Designing a nanobody against a ribonuclease P protein

The target is the ribonuclease P protein component from Mogibacterium: MLRKSTLRKQQDFKLAYNKGESKVSRFMVVIYRKNNLPYSRIAYVSSKKVGNSVKRNRSRRLMKESYRLLNRRIRNGYDVVFIARNSINGHKCDEVRRSMYGVLRAANLLDSKGL

The starting nanobody, numbered sequentially along the chain as the target is: QVQLQESGGGLVQAGGSLRLSCAASERNFIILPMGWFRQGPGKEREFAAAIMWQIGITYYADSVKGRFTISRDNDKNTVYLQMNSLKPDDTAVYYCAARGVGKKGSVAKATGYSYWGQGTQVTVSS

Predicted starting complex, target first:
Amino acid sequence: MLRKSTLRKQQDFKLAYNKGESKVSRFMVVIYRKNNLPYSRIAYVSSKKVGNSVKRNRSRRLMKESYRLLNRRIRNGYDVVFIARNSINGHKCDEVRRSMYGVLRAANLLDSKGL
Amino acid sequence: QVQLQESGGGLVQAGGSLRLSCAASERNFIILPMGWFRQGPGKEREFAAAIMWQIGITYYADSVKGRFTISRDNDKNTVYLQMNSLKPDDTAVYYCAARGVGKKGSVAKATGYSYWGQGTQVTVSS
Repeated sequence: MLRKSTLRKQQDFKLAYNKGESKVSRFMVVIYRKNNLPYSRIAYVSSKKVGNSVKRNRSRRLMKESYRLLNRRIRNGYDVVFIARNSINGHKCDEVRRSMYGVLRAANLLDSKGL
Repeated sequence: QVQLQESGGGLVQAGGSLRLSCAASERNFIILPMGWFRQGPGKEREFAAAIMWQIGITYYADSVKGRFTISRDNDKNTVYLQMNSLKPDDTAVYYCAARGVGKKGSVAKATGYSYWGQGTQVTVSS
């Protein structure tokens, strides 16, 4: 059974990239768009700009773990795509997590429950 | 801050081909959409093509689909527009554009782009 909180359909990706807003931090870009659902959907993307498949897989894993360890969640109602930057190579989860918090704060995507 | 420089414009006969280039000044910029717009004589500026640089997803105006191909060279921070089967109606100044951080809206709308090149003239003779 697929998780509702995962952004999966190619059409939804293309819509987020076409019409979404973006913010940039040291290790990642976040692209986001309202989705009109009662929950948010998240994807983690890495491209050839990051490197080979090992580096790309590591970058996605770092971003997933970073989100798991945040003390705040993404507000409901957004499709959100995290895109790794090549600067992520050689860095550890704590650094990546701080970068993720910063980009989500800049995007006003953090929920209020962590206050 | 990104500076964009187009090249490759010129005069070509109908049915011919040209390849435009757009070089971005920053080596590590290239996270956000880049696109090509054009403005013909007496016409409004219109969308031609865009690419999501990092991931390679492309978008085209209906008027150029099948004739134009947008591509990128990640190592050179350069976007290309290959224009085939050119028609006199393709005569225009072609502008390279890049979306800035914090912009939103369609990649096909000029208002979604913060950085613009100077333009390069393409003239298609009949």

Every structure and binding outcome here is a computational prediction, not the result of an assay.

1. We begin with Q54→K, in the binder's CDR2. The model cannot place the starting design on the target with any certainty, so Q54 has no contacts we can trust. The variant scores below the start. Its placement is just as uncertain, which leaves no structural explanation, and the starting design remains the current lead.

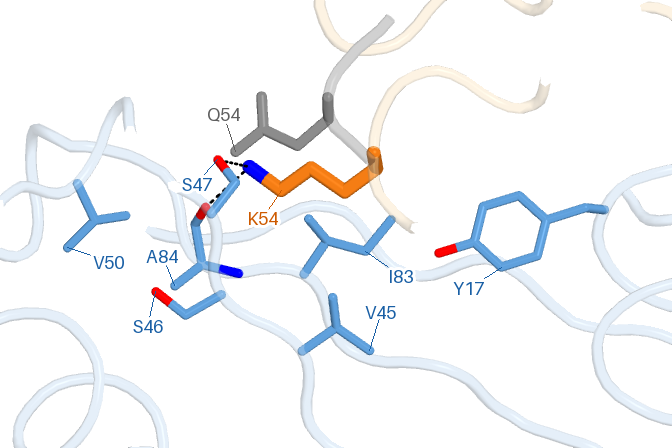
Q54→K near target Y17, V45, S47 and I83, with the old side chain in gray, the new one in orange and target residues in blue. Each close-up shows one of several predicted models, with close polar atoms joined by dashes; only those that persist from model to model count as bonds in the text.

2. Next come two changes together, M52→A in CDR2 and G102→S in CDR3, neither at a position with known contacts. By the model, this variant is more likely to bind, and it becomes the current lead. We now have a defined complex: A52 rests against target Y17, and S102 hydrogen-bonds to target K23. Perhaps alanine makes room for the tyrosine ring, or serine helps anchor CDR3, but we cannot divide the credit.

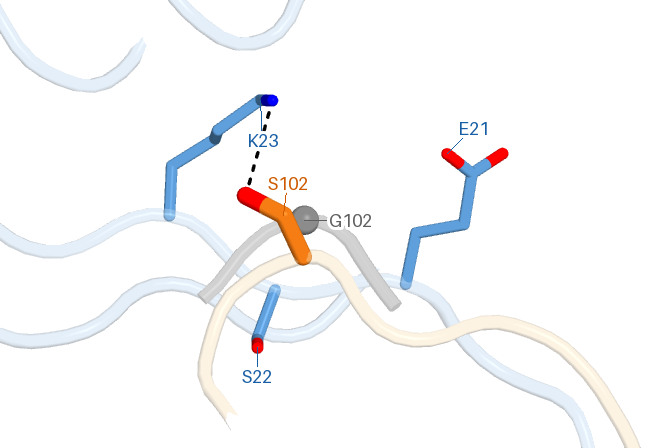
G102→S beside target E21, S22 and K23.

3. T111→S removes a methyl group from a CDR3 residue that has no lasting contact with the target. The variant scores level with the current lead, and we keep threonine. Serine stays clear of the target too. Elsewhere, the hydrogen bond from binder Q54 to target S47 disappears, apparently at little cost.

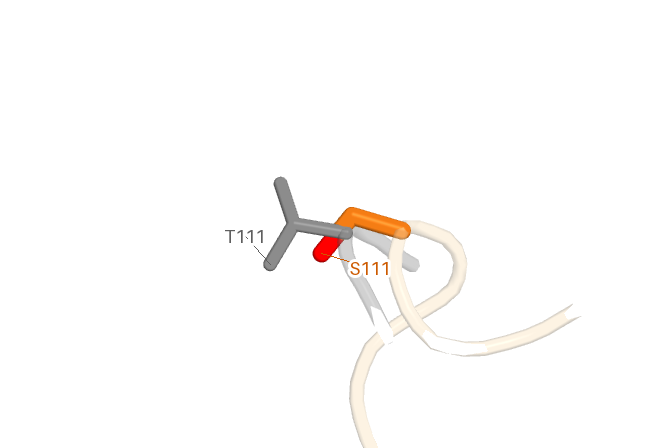
T111→S, with no target residue close enough to draw.

4. Also in CDR3, A108→S adds a hydroxyl to an alanine that just grazes target N18. By the model, binding is about as likely as before, so the current lead stands. Serine finds no steady partner on the target, which may be why its hydroxyl adds nothing. Again the bond between binder Q54 and target S47 goes.

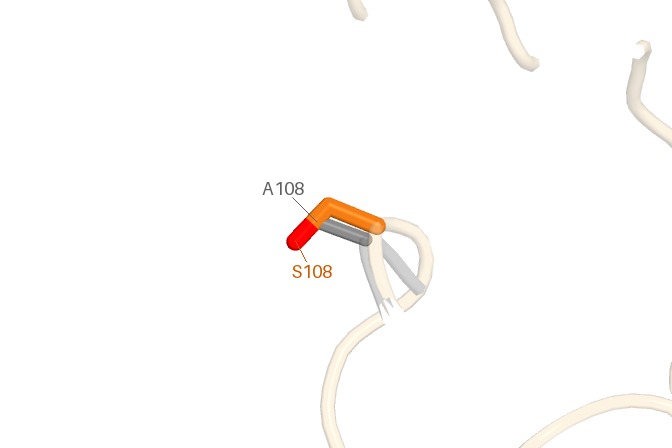
A108→S, with no target residue within drawing range.

5. Now consider Y59→Q in CDR2. This tyrosine lies against K14 and N18 on a target helix and hydrogen-bonds to the backbone of both. The variant scores far below the current lead and is dropped. The model can no longer settle on a placement for the binder. Glutamine can form hydrogen bonds, but it probably cannot replace a broad, rigid ring holding a hydroxyl in position.

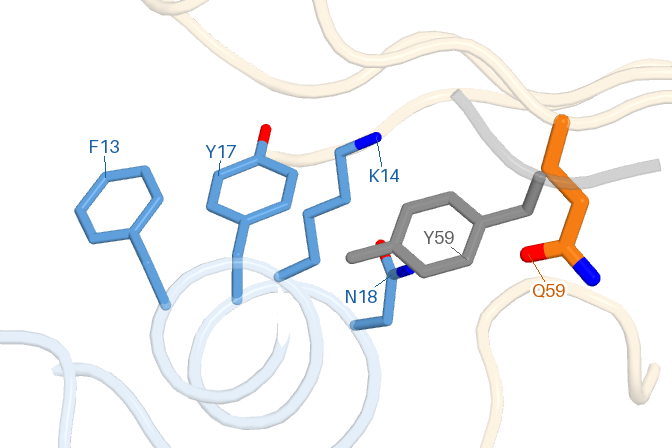
Y59→Q alongside target F13, K14, Y17 and N18.

6. In CDR1, L32→K replaces a leucine that nestles against I31 on a target strand. This variant is far less likely to bind, by the model, and leucine stays. Here too the complex becomes uncertain. A likely reason is that lysine brings a charge to a nonpolar surface, where it would have to shed water with little in return.

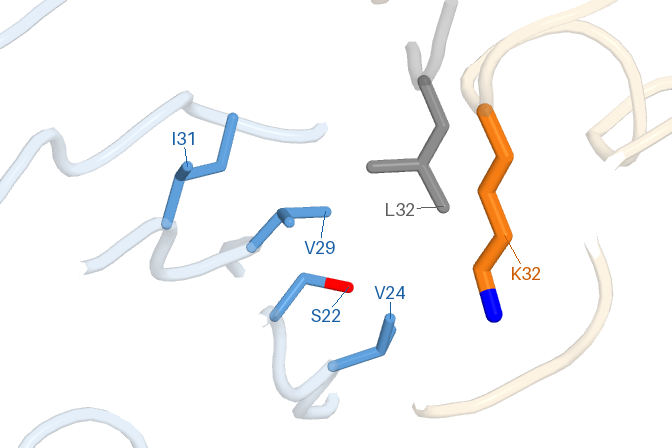
L32→K facing target S22, V24, V29 and I31.

7. At the same position, L32→Y puts an aromatic ring in place of the leucine that meets target I31. It scores below the current lead, so we set it aside. Tyrosine lies against target V24 instead, and the binder shifts. The binder's own I31 also reaches V24, and its W53 leaves target K49 to lean on Y17 and hydrogen-bond to that residue's backbone. Binder P33 and A52 both lose their hold on Y17. The ring seems tolerated better than a charge, but too bulky for the original fit.

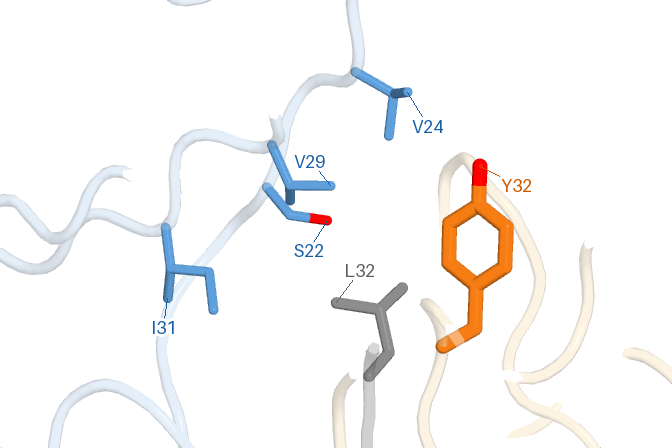
L32→Y with target S22, V24, V29 and I31.

8. With A108→G we remove the methyl group from the CDR3 alanine that brushes target N18. The variant scores above the current lead and takes its place. Glycine still only brushes N18, and the differences lie elsewhere. Binder I30 meets target R85, binder N74 meets target K48, and binder R99 hydrogen-bonds to the backbone of target Y17. In exchange, binder P33 eases away from Y17, and we lose the Q54 bond to target S47 and the K104 salt bridge to target E21. Since serine here made no difference, glycine's extra backbone freedom may be what lets the loop settle.

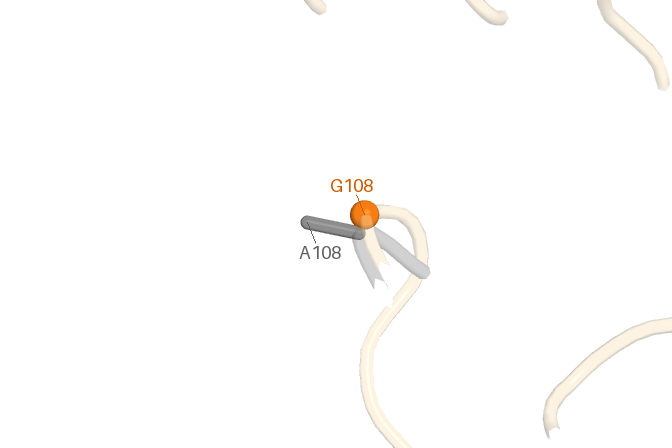
A108→G, with no target residue near enough to show.

9. V101→D alters a CDR3 valine that sits against S22, K23, V24 and V29 on the target's strands. By the model, binding becomes far less likely, and we keep valine. Aspartate retains only V24. The binder's I31 gains target I83 and R85, and Q54 regains target S47, but binder I30, L32 and N74 come away from target V29, I31 and K48, respectively. A carboxylate is probably costly among these nonpolar side chains, and it forms no salt bridge with nearby K23.

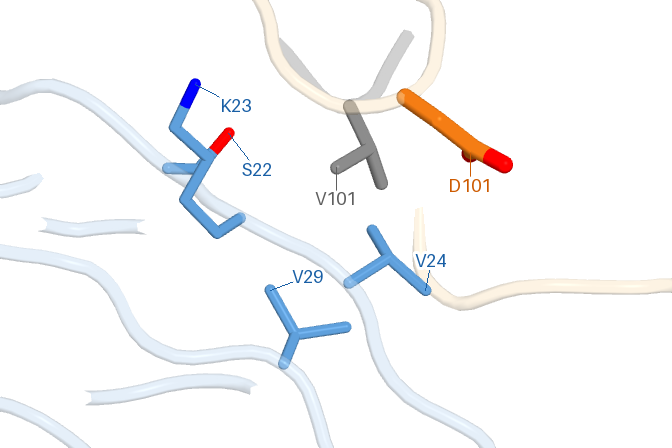
V101→D against target S22, K23, V24 and V29.

10. This variant pairs Y59→F with K104→R. In the current lead, Y59 covers target K14 and N18 and hydrogen-bonds to the K14 backbone, while K104, in CDR3, lies along target E21. The pair scores below the current lead, and neither change is kept. Phenylalanine preserves the ring's contacts but cannot make the hydrogen bond, and binder R99 loses its bond to the target Y17 backbone. Arginine stays against E21 and adds a salt bridge. The lost hydrogen bonds may outweigh that gain, though the two changes cannot be judged separately.

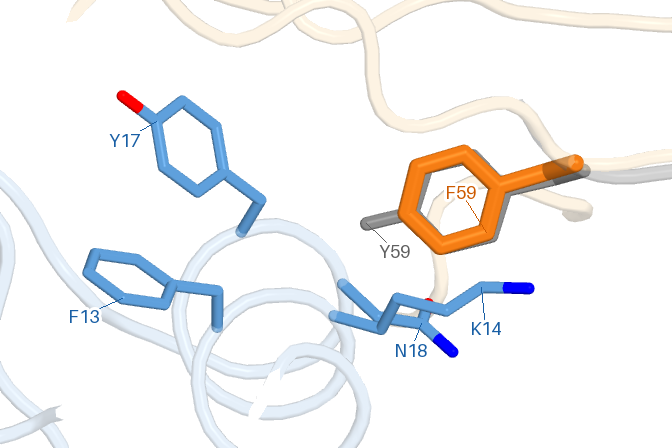
Y59→F next to target F13, K14, Y17 and N18.

11. Back in CDR2, W53→D exchanges a tryptophan that leans on target K49 for an acidic residue. The variant scores far below the current lead and goes no further. Despite its opposite charge, aspartate makes no lasting contact with the lysine or anything else on the target. Binder I57, N74 and N77 also lose touch with target Q10, K48 and K49, respectively. The large ring probably supports this side of the interface in a way a short, charged side chain cannot.

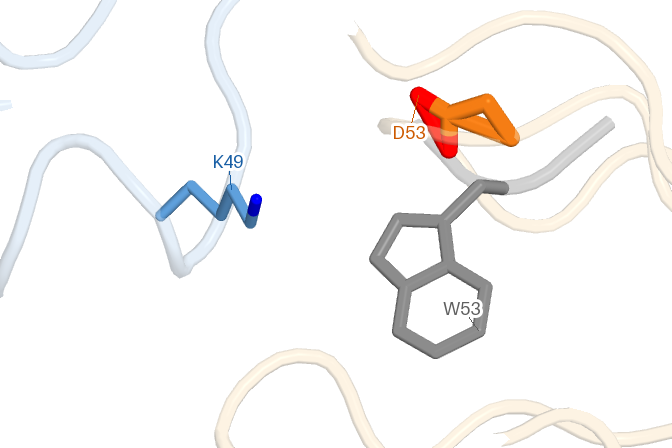
W53→D near target K49.

12. L32→T puts a small, polar side chain where leucine contacts target I31. By the model, the variant is far less likely to bind, so the current lead holds. Threonine misses I31 and only skims target Y17. Binder S106 picks up target K19, while binder N74 loses target K48. Taken with lysine and tyrosine, this suggests that the site needs both leucine's reach and its nonpolar shape.

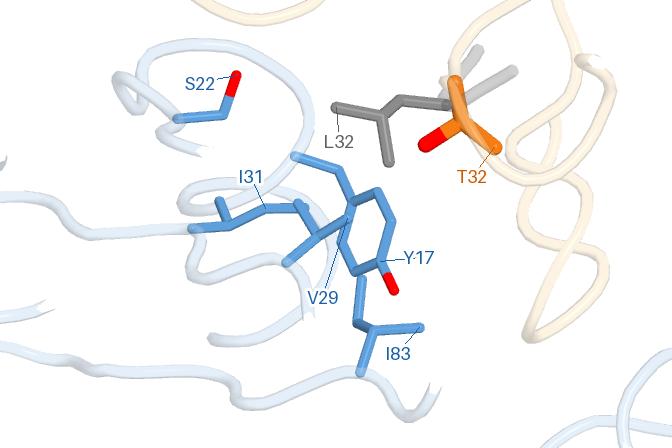
L32→T amid target Y17, S22, V29, I31 and I83.

13. Here we combine V101→A and K104→I in CDR3. The valine fits against target S22, K23, V24 and V29, and the lysine runs beside target E21. The variant scores below the current lead, and we discard both changes. Alanine makes only faint contact with S22 and V24, and isoleucine has no steady partner. Both positions give up contact, so either could be responsible.

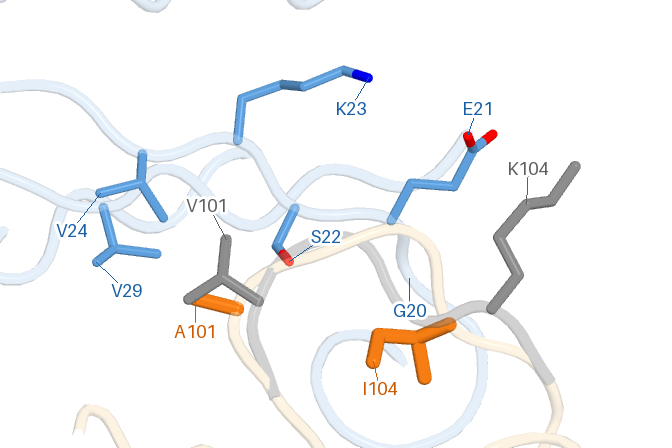
V101→A and K104→I with target G20, E21, S22, K23, V24 and V29.

14. In CDR1, P33→V replaces a proline that now makes only glancing contact with target Y17. This variant scores far above the current lead and succeeds it. Valine touches Y17 just as lightly. Binder S106 gains target K19, while binder N74 and N77 lose target K48 and K49. These contacts do not explain so large an effect. Valine restores a backbone NH and suits strand geometry, so it may improve the shape of the loop beside L32.

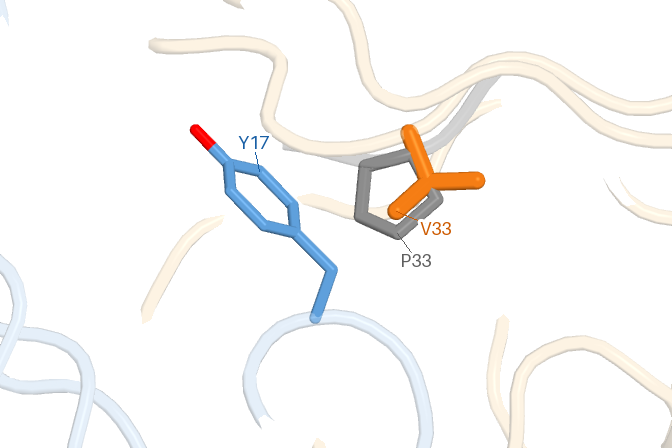
P33→V beside target Y17.

15. V107→A shortens a CDR3 residue that rests on target N18 and hydrogen-bonds to it through its own backbone. The model finds this variant less likely to bind, and valine is retained. Alanine keeps those contacts and even adds a backbone-to-backbone hydrogen bond with N18, but neighboring S106 loses target K19. Valine's branched side chain may help hold this stretch of loop in shape.

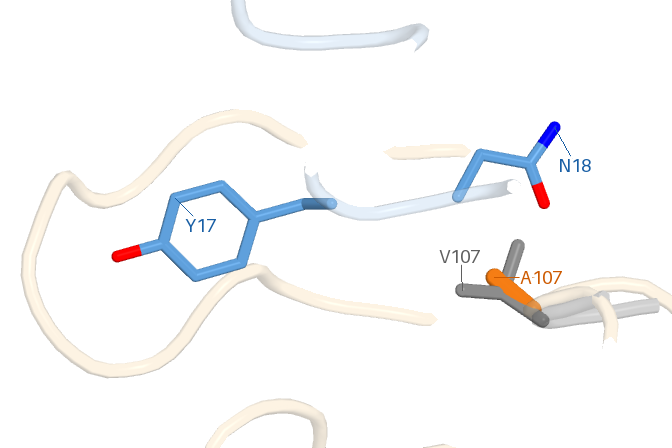
V107→A by target Y17 and N18.

16. S106→N enlarges the CDR3 serine that sits against target K19. The variant scores about the same as the current lead, so serine stays. Asparagine gives up K19 and forms a backbone-to-backbone hydrogen bond with target N18, which looks like an even trade.

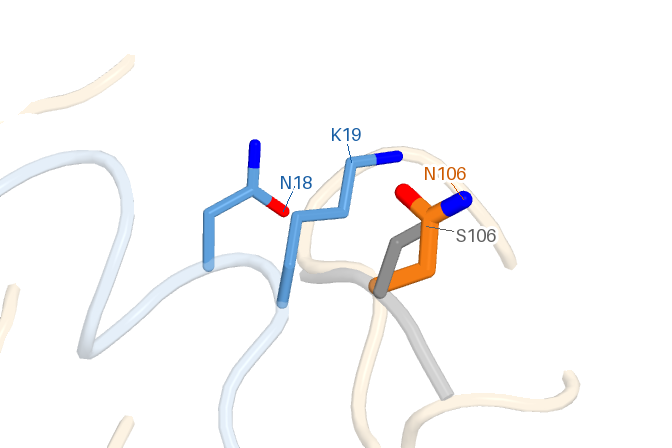
S106→N close to target N18 and K19.

The best design overall is variant 14, which carries P33→V, M52→A, G102→S and A108→G. It scores far above the start, and the model is confident of its interface.

Its sequence is: QVQLQESGGGLVQAGGSLRLSCAASERNFIILVMGWFRQGPGKEREFAAAIAWQIGITYYADSVKGRFTISRDNDKNTVYLQMNSLKPDDTAVYYCAARGVSKKGSVGKATGYSYWGQGTQVTVSS

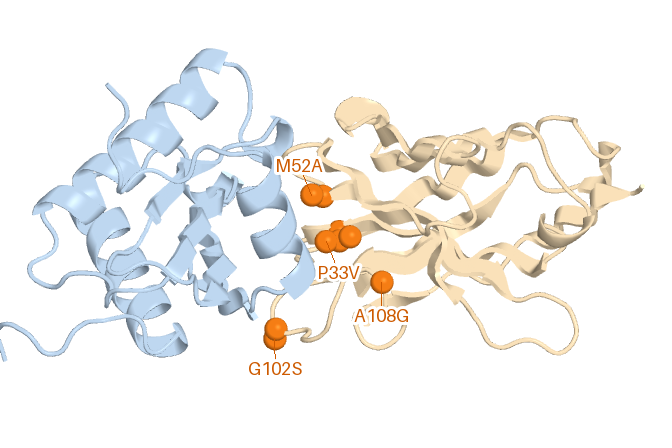
The whole final complex, with the target in pale blue, the binder in pale orange and the side chains that differ from the start as orange spheres.

So what does this target want? On its helix from Q10 to K19, the predictions favor close-fitting, largely nonpolar side chains supported by hydrogen bonds. Binder A52, I55 and I57 together cover target Q10, F13, K14 and Y17, while binder Q54 and R99 hydrogen-bond to Y17. At binder position 59 they favor tyrosine, with its ring on target K14 and N18 and its hydroxyl to the backbone. At 107 they prefer valine to alanine against target N18.

On the target's strands, they favor medium-sized aliphatic residues: binder L32 against target I31, and binder V101 against target S22, K23, V24 and V29. Charged pairs accompany this core, with binder E26 meeting target K49 and binder K104 meeting target E21, though neither salt bridge is tested alone. The predictions also favor V33 and G108, probably for loop shape, and the alanine and serine pair at 52 and 102. Positions 106 and 111 tolerate the modest changes tried.

What the predictions disfavor is lysine, threonine or tyrosine at binder position 32, glutamine at 59, and aspartate at 101 or 53, although W53 is not among the final design's main contacts. Here, a new hydrogen bond or a nearby opposite charge is not enough by itself to improve predicted binding.